# Binding a PadR domain from Neomicrococcus

A binder for this site has to cover exposed aromatic rings while accommodating the charges beside them. The target, a transcription regulator PadR N-terminal domain-containing protein from Neomicrococcus, presents tyrosines and histidines among lysines, arginines and an aspartate.

Target sequence: MSLRYALLAILTARPKTGYDVSKGFHSSVGHVWHAPDSQVYPELRRMEQDGLLESKDIPWGTRGKKKLYSVTEAGITDFRTWLETPFDYSLTRDPLALKTAYMEWGNPQGLLTQLDEHIAFHQSLITQWSATIAGLEAQTDEILRDRLGASEEREWGLIAGYKILAYKGLVARATAEVKWAKEAKKESAKLEERFGSNISTRTATAPLRSIDEHEKG

Starting minibinder, 63 residues: METLSYEEMLEMAKGWVYEDGMIDPEDADEALEYFREQYGDEQYEKMKKVLEKVLKEYRKSLQ

Co-folded model of the target and the binder:
Amino acid sequence: MSLRYALLAILTARPKTGYDVSKGFHSSVGHVWHAPDSQVYPELRRMEQDGLLESKDIPWGTRGKKKLYSVTEAGITDFRTWLETPFDYSLTRDPLALKTAYMEWGNPQGLLTQLDEHIAFHQSLITQWSATIAGLEAQTDEILRDRLGASEEREWGLIAGYKILAYKGLVARATAEVKWAKEAKKESAKLEERFGSNISTRTATAPLRSIDEHEKG
Amino acid sequence: METLSYEEMLEMAKGWVYEDGMIDPEDADEALEYFREQYGDEQYEKMKKVLEKVLKEYRKSLQ
Repeated sequence: MSLRYALLAILTARPKTGYDVSKGFHSSVGHVWHAPDSQVYPELRRMEQDGLLESKDIPWGTRGKKKLYSVTEAGITDFRTWLETPFDYSLTRDPLALKTAYMEWGNPQGLLTQLDEHIAFHQSLITQWSATIAGLEAQTDEILRDRLGASEEREWGLIAGYKILAYKGLVARATAEVKWAKEAKKESAKLEERFGSNISTRTATAPLRSIDEHEKG
Repeated sequence: METLSYEEMLEMAKGWVYEDGMIDPEDADEALEYFREQYGDEQYEKMKKVLEKVLKEYRKSLQ
């Protein structure tokens, strides 16, 4: 379901092959919509079957052909409807938060190591996405320029503006992750200084036999 | 870095060959290099073998 709209977003720029769509997916929408590359070709075929895309074979090389996908009017309508439809939020899985919450059962040095990895990971995303924002602002980003070439110059500010807005949101979230992880390192050190480091020897609680003998009254 | 199954690589290789016209080995050089950048050297070597298999099957289908 959700892969459909990421592919529609890419194809609204111009007709593309499955390879070009897959390549654009990694360099743009994949930051907000993760999906395996192996799903791109099957989904394109399903979308064509559903009338959202059409394709034509064009000659390639001396013996081959390429299938070029284009968005249909029905595909544009479906994309607009999706953009205007509210979505429900859902909880995410967060293994670092879970491990942090129960670290009294583990070795706190492992948490500090993981927090350093967390900081490095998100700082790398901030650097990468900030470079993308700069390219979008300067209108030198290759993916943006591809889309701008199919639109009128008076539209360029709005087109670039919404891409910049989305990436700024990604940067803001990664920044918060770095901030939290740095504070978590400080707090972990304070907890260990105050309460000691014997937690790794913690054992299970006593059997529930006494609870099973609770009087039913 | 994501690890792809054999079946996932096969699906991608079939798309490259049957839909994108990468019917000779050198046609896929750019796609293989991009794949290498995304998935690393080990998966790149596996993908090359999968692509060779798909190309062999494609050539048989022309006979």

The structures and binding effects here are computed, and none has been measured. Each variant makes replacements in the reference, the best binder so far.

## The loop after the first helix

In D20Y/M22E, the original aspartate hydrogen-bonds to target Y41 and the backbone of G18 and Y19, while the methionine rests on target Y19. The predicted effect is negative, and the starting design remains the reference. The binder docks differently, with its Y20 against target D57 and K65–K67 and its E22 making no lasting contact. A bulky ring probably cannot reproduce the aspartate's compact hydrogen bonding.

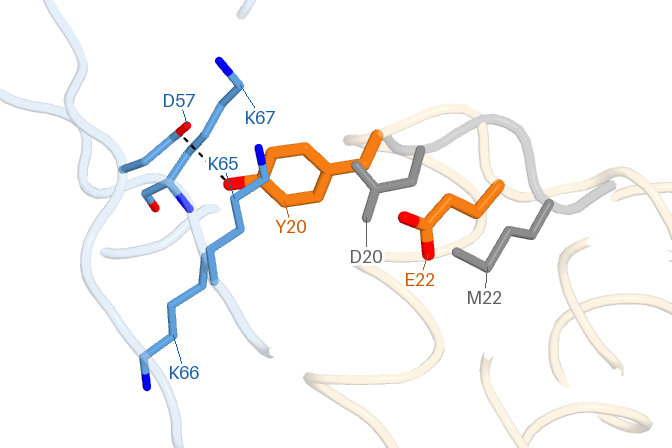
D20Y/M22E near target D57 and K65–K67, with the old binder overlaid on the new pose (old side chains gray, new orange, target residues blue). Only one of the repeated predictions is pictured each time, with dashes for its possible hydrogen bonds; some don't hold up in repeat predictions, and the text doesn't count them.

M22F/I23V replaces that same methionine and an isoleucine lying against target R63. This variant is more likely to bind, by the model, and becomes the reference. Binder F22 stays on target Y19, plausibly benefiting from ring-to-ring packing, while V23 only grazes target G64. Binder D24 and Y58 gain hydrogen bonds to target T62 and the R63 backbone.

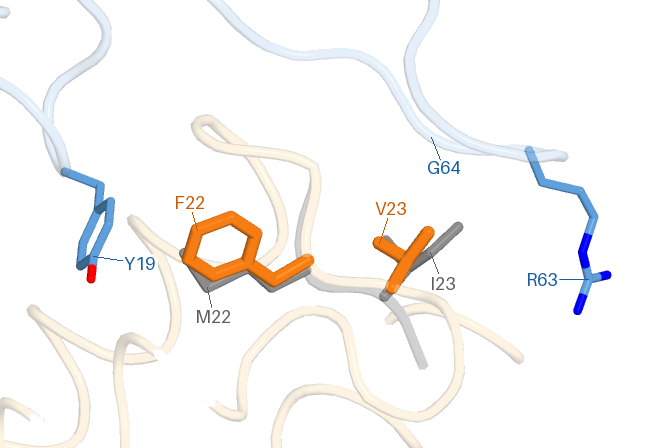
M22F/I23V with target Y19, R63 and G64.

## Helix faces and flanking loops

E11R/A31R replaces a glutamate that touches target P42 and pairs with R45, and an alanine set against target Y19. The predicted effect is strongly negative, so the reference stands. No reliable docking emerges. One arginine may repel target R45, and the other may be too large for the alanine's space.

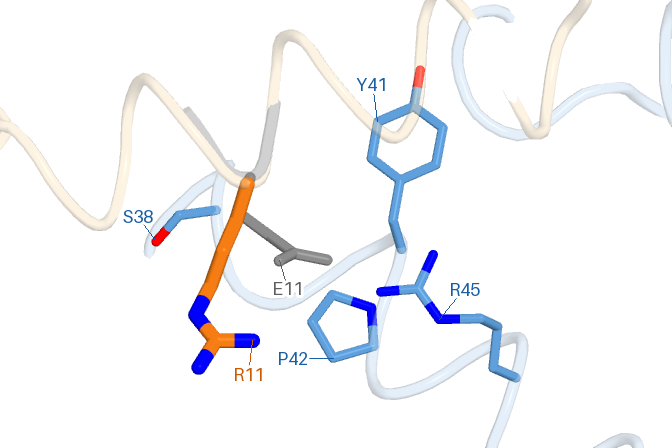
E11R overlaid on the earlier pose, with target S38, Y41, P42 and R45.

Binder E2 hydrogen-bonds to target H34, and Q38 brushes target H26. With E2H/Q38Y, the model finds binding much less likely, and the pair is dropped. The tyrosine lies against target H26, but the new histidine finds no stable partner and binder E30 loses its salt bridge to target K23. Those polar losses may outweigh the added packing.

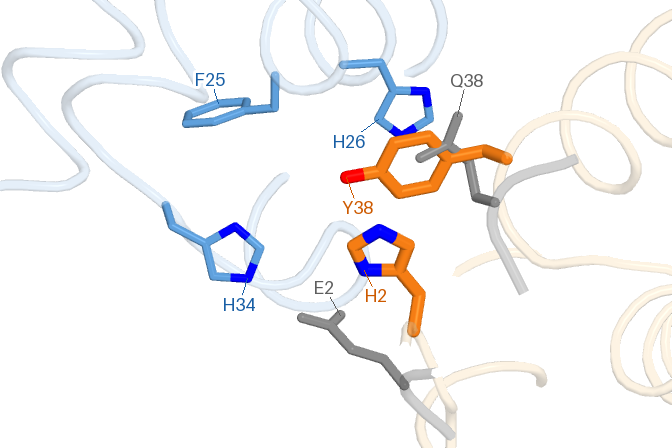
E2H/Q38Y with target F25, H26 and H34.

V23M/Q38T alters two light contacts, with target G64 and H26 respectively. Its predicted effect is negative, leaving the reference unchanged. The methionine settles on target G64, while the threonine only skims target H26 and D37. Binder W16 and E19 stop packing against target Y41, a possible source of the cost.

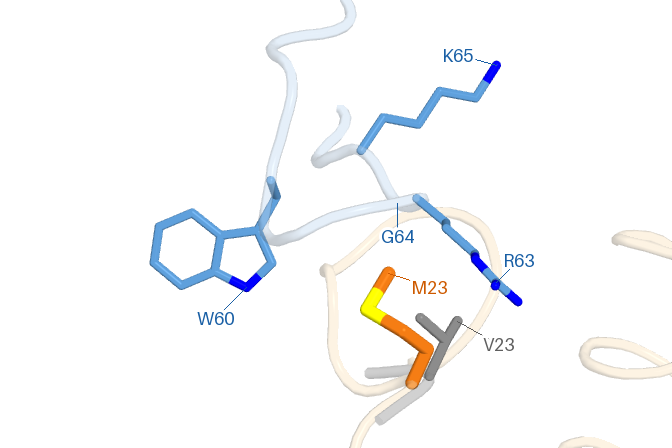
V23M with target W60, R63, G64 and K65.

E2Q/E19G changes the partner of target H34 and a glutamate with many roles. Binder E19 pairs with target R45, hydrogen-bonds to Y69, lies against Y41 and K67, and bonds backbone to backbone with K67. The variant is far less likely to bind, by the model, and is discarded. Its placement is uncertain, probably because glycine removes that side-chain network and can loosen the helix.

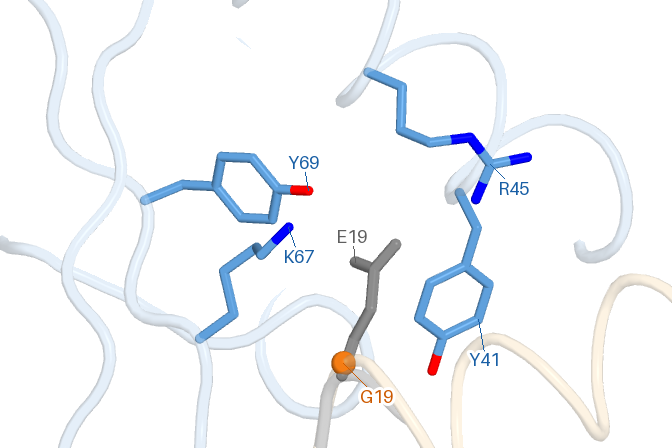
E19G with target Y41, R45, K67 and Y69.

E8D/M12V shortens a glutamate hydrogen-bonded to target S38 and a methionine covering target D37 and S38. Here the predicted effect is positive, giving a new reference. Both smaller residues keep those contacts, and binder D24 gains a salt bridge to target R63, though W16 leaves target Y41. Shorter side chains may do the same work with less flexibility to surrender.

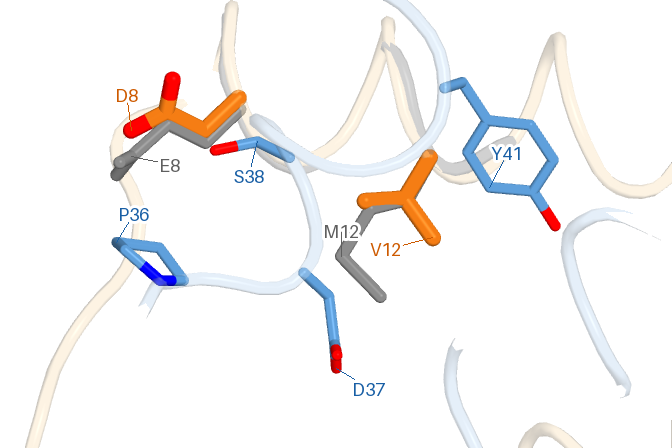
E8D/M12V with target P36, D37, S38 and Y41.

## Around target Y19, K23 and D37

F22M/E30W restores methionine where phenylalanine meets target Y19 and replaces the glutamate paired with target K23. The predicted effect is sharply negative, and neither change is kept. The methionine still reaches target Y19, but the tryptophan hardly touches that ring. Losing the charge pair is a likely cost, although the reversal at position 22 may contribute.

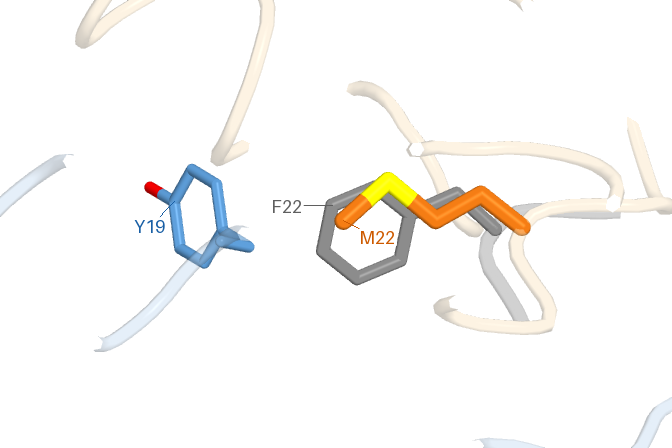
F22M with target Y19.

In G21W/Y34W, the glycine makes a backbone hydrogen bond with target K65, and the tyrosine lies across target K23 and H26, bonding to the K23 backbone. By the model, binding becomes much less likely, and the reference holds. Binder W21 meets target W60 and G64, while W34 spreads over target Y19, S22, K23 and H26. Both original hydrogen bonds disappear, as do the salt bridges to target K23 and R63, suggesting that the bulk displaces polar contacts.

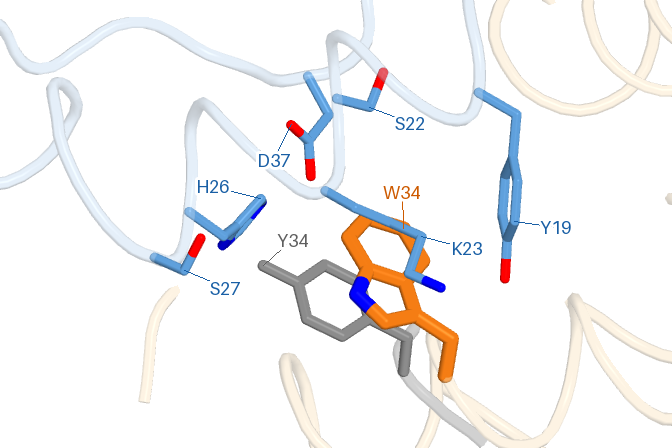
Y34W with target Y19, S22, K23, H26, S27 and D37.

Y18V/Y39F replaces one tyrosine at the fringe of target K65 and another hydrogen-bonded to target D37. A large negative effect is predicted, so the variant is set aside. The valine remains peripheral, and the phenylalanine scarcely reaches target D37, probably for want of a hydroxyl. The salt bridges to target K23 and R63 also vanish.

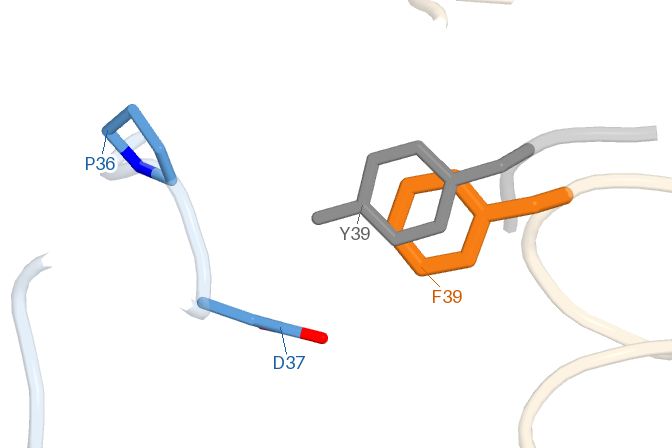
Y39F with target P36 and D37.

## The first helix near target Y41

Binder E11 touches target S38 and P42 and pairs with R45, while G15 sits just within reach of target Y41. E11I/G15E is far less likely to bind, by the model, and is not retained. No dependable pose is found. A glutamate may crowd the target ring where glycine leaves room, but the lost charge pair could also matter.

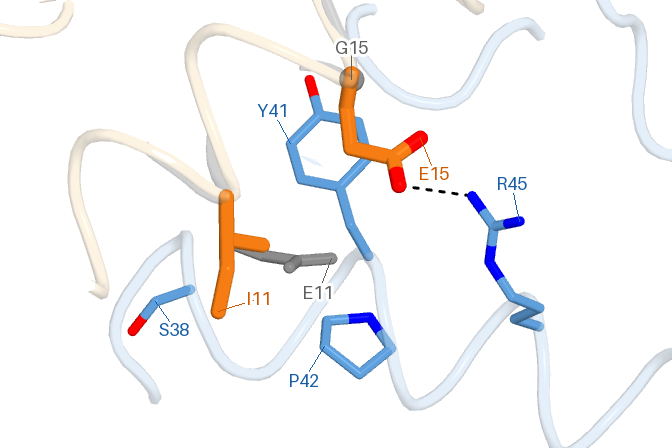
E11I/G15E with target S38, Y41, P42 and R45.

## The second helix and the N-terminus

Y34A/Y39F replaces the tyrosines facing target K23 and H26 and target D37, respectively. The predicted effect is heavily negative, and the reference stays. The alanine now grazes distant target R63, and the phenylalanine has no consistent partner. Removing a ring and both hydroxyls apparently leaves this helix unanchored.

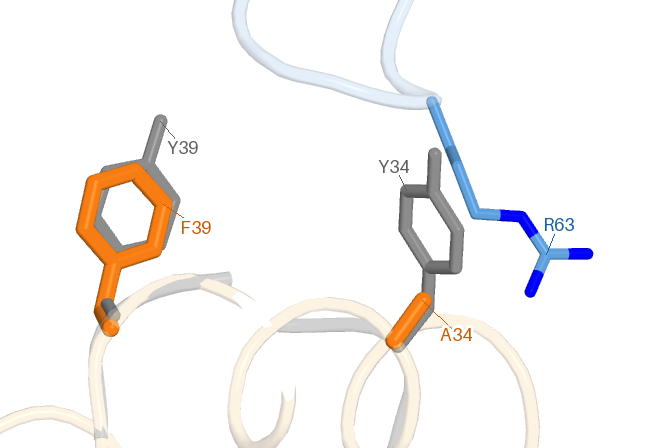
Y34A/Y39F near target R63, with the old binder overlaid on the new pose.

E2D/A31S makes small changes to the residues contacting target H34 and Y19. The model rates this variant much less likely to bind, so it is dropped. The aspartate keeps the hydrogen bond and the serine keeps the packing, so the contacts do not explain the result.

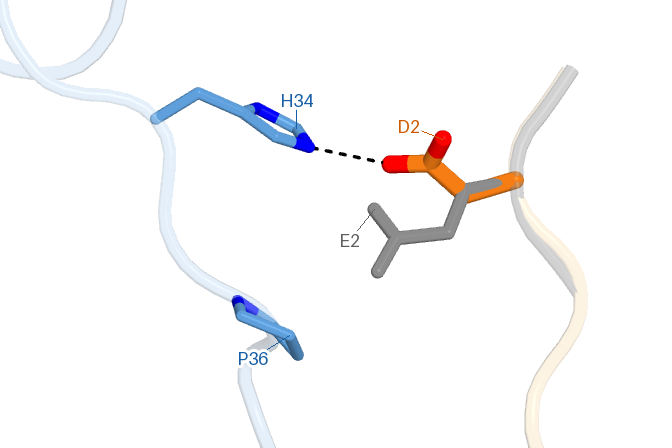
E2D with target H34 and P36.

## Target R45 and its neighbors

E11I/Q38N replaces the glutamate beside target S38, P42 and R45, along with the glutamine resting on target H26. The predicted effect is positive, and this becomes the reference. The isoleucine gives up the salt bridge but retains nonpolar-side-chain packing on target S38 and P42. The asparagine hydrogen-bonds to target H26, and binder Y34 gains a bond to target D37, which may compensate. Since isoleucine is tolerated here, G15E is the likelier cause of the earlier loss.

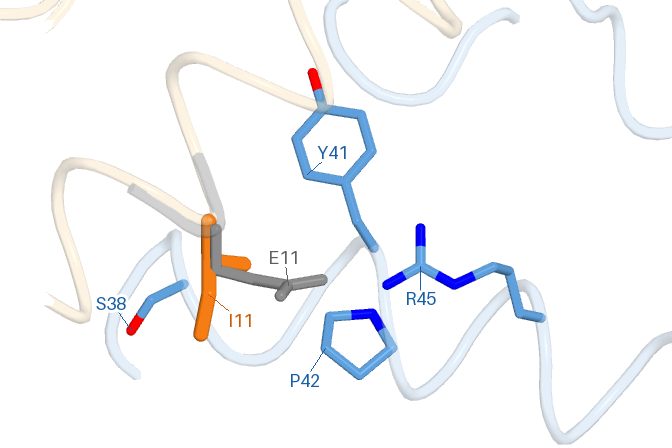
E11I with target S38, Y41, P42 and R45.

E19M/A31G changes the glutamate linking target R45 and Y69 and the alanine against target Y19. Binding is less likely, by the model, and the reference is retained. The methionine packs against target Y41, R45 and Y69 and keeps the K67 backbone bond, while the glycine's backbone bonds to target Y19. Packing alone probably cannot replace the glutamate's salt bridge and hydrogen bond.

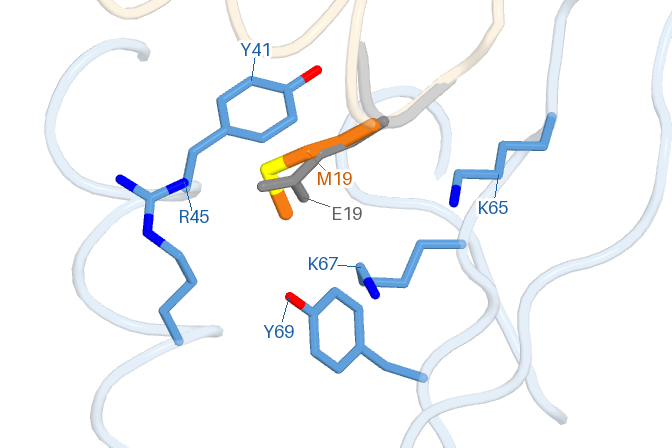
E19M with target Y41, R45, K65, K67 and Y69.

## What the target wants

The best design overall carries E8D/E11I/M12V/M22F/I23V/Q38N. It has a confidently modelled interface and is predicted to be far more likely to bind than the start.

Final sequence: METLSYEDMLIVAKGWVYEDGFVDPEDADEALEYFRENYGDEQYEKMKKVLEKVLKEYRKSLQ

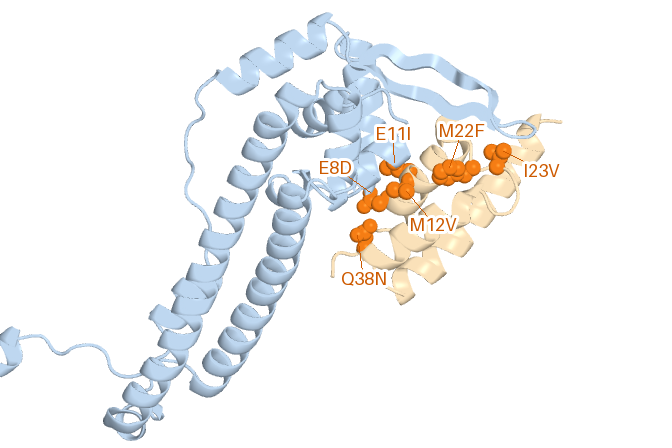
The final complex, with the target pale blue, the binder pale orange and side chains that differ from the start as orange spheres.

The predictions favor an acidic core, with binder E19 facing target R45 and Y69, D20 bonding to target Y41 and the G18–Y19 backbone, and E30 pairing with target K23. Binder F22 and a small A31 cover target Y19, while Y34 and Y39 offer hydroxyls to target D37. Compact D8, I11 and V12 suit the target's D37–P42 stretch, and binder N38 and E2 hydrogen-bond to target H26 and H34.

The model disfavors variants that add bulk at binder G15, G21 or A31, put a positive charge beside target R45, or remove the core carboxylates or tyrosine hydroxyls. Because every replacement is tested in a pair, these individual preferences remain inferences.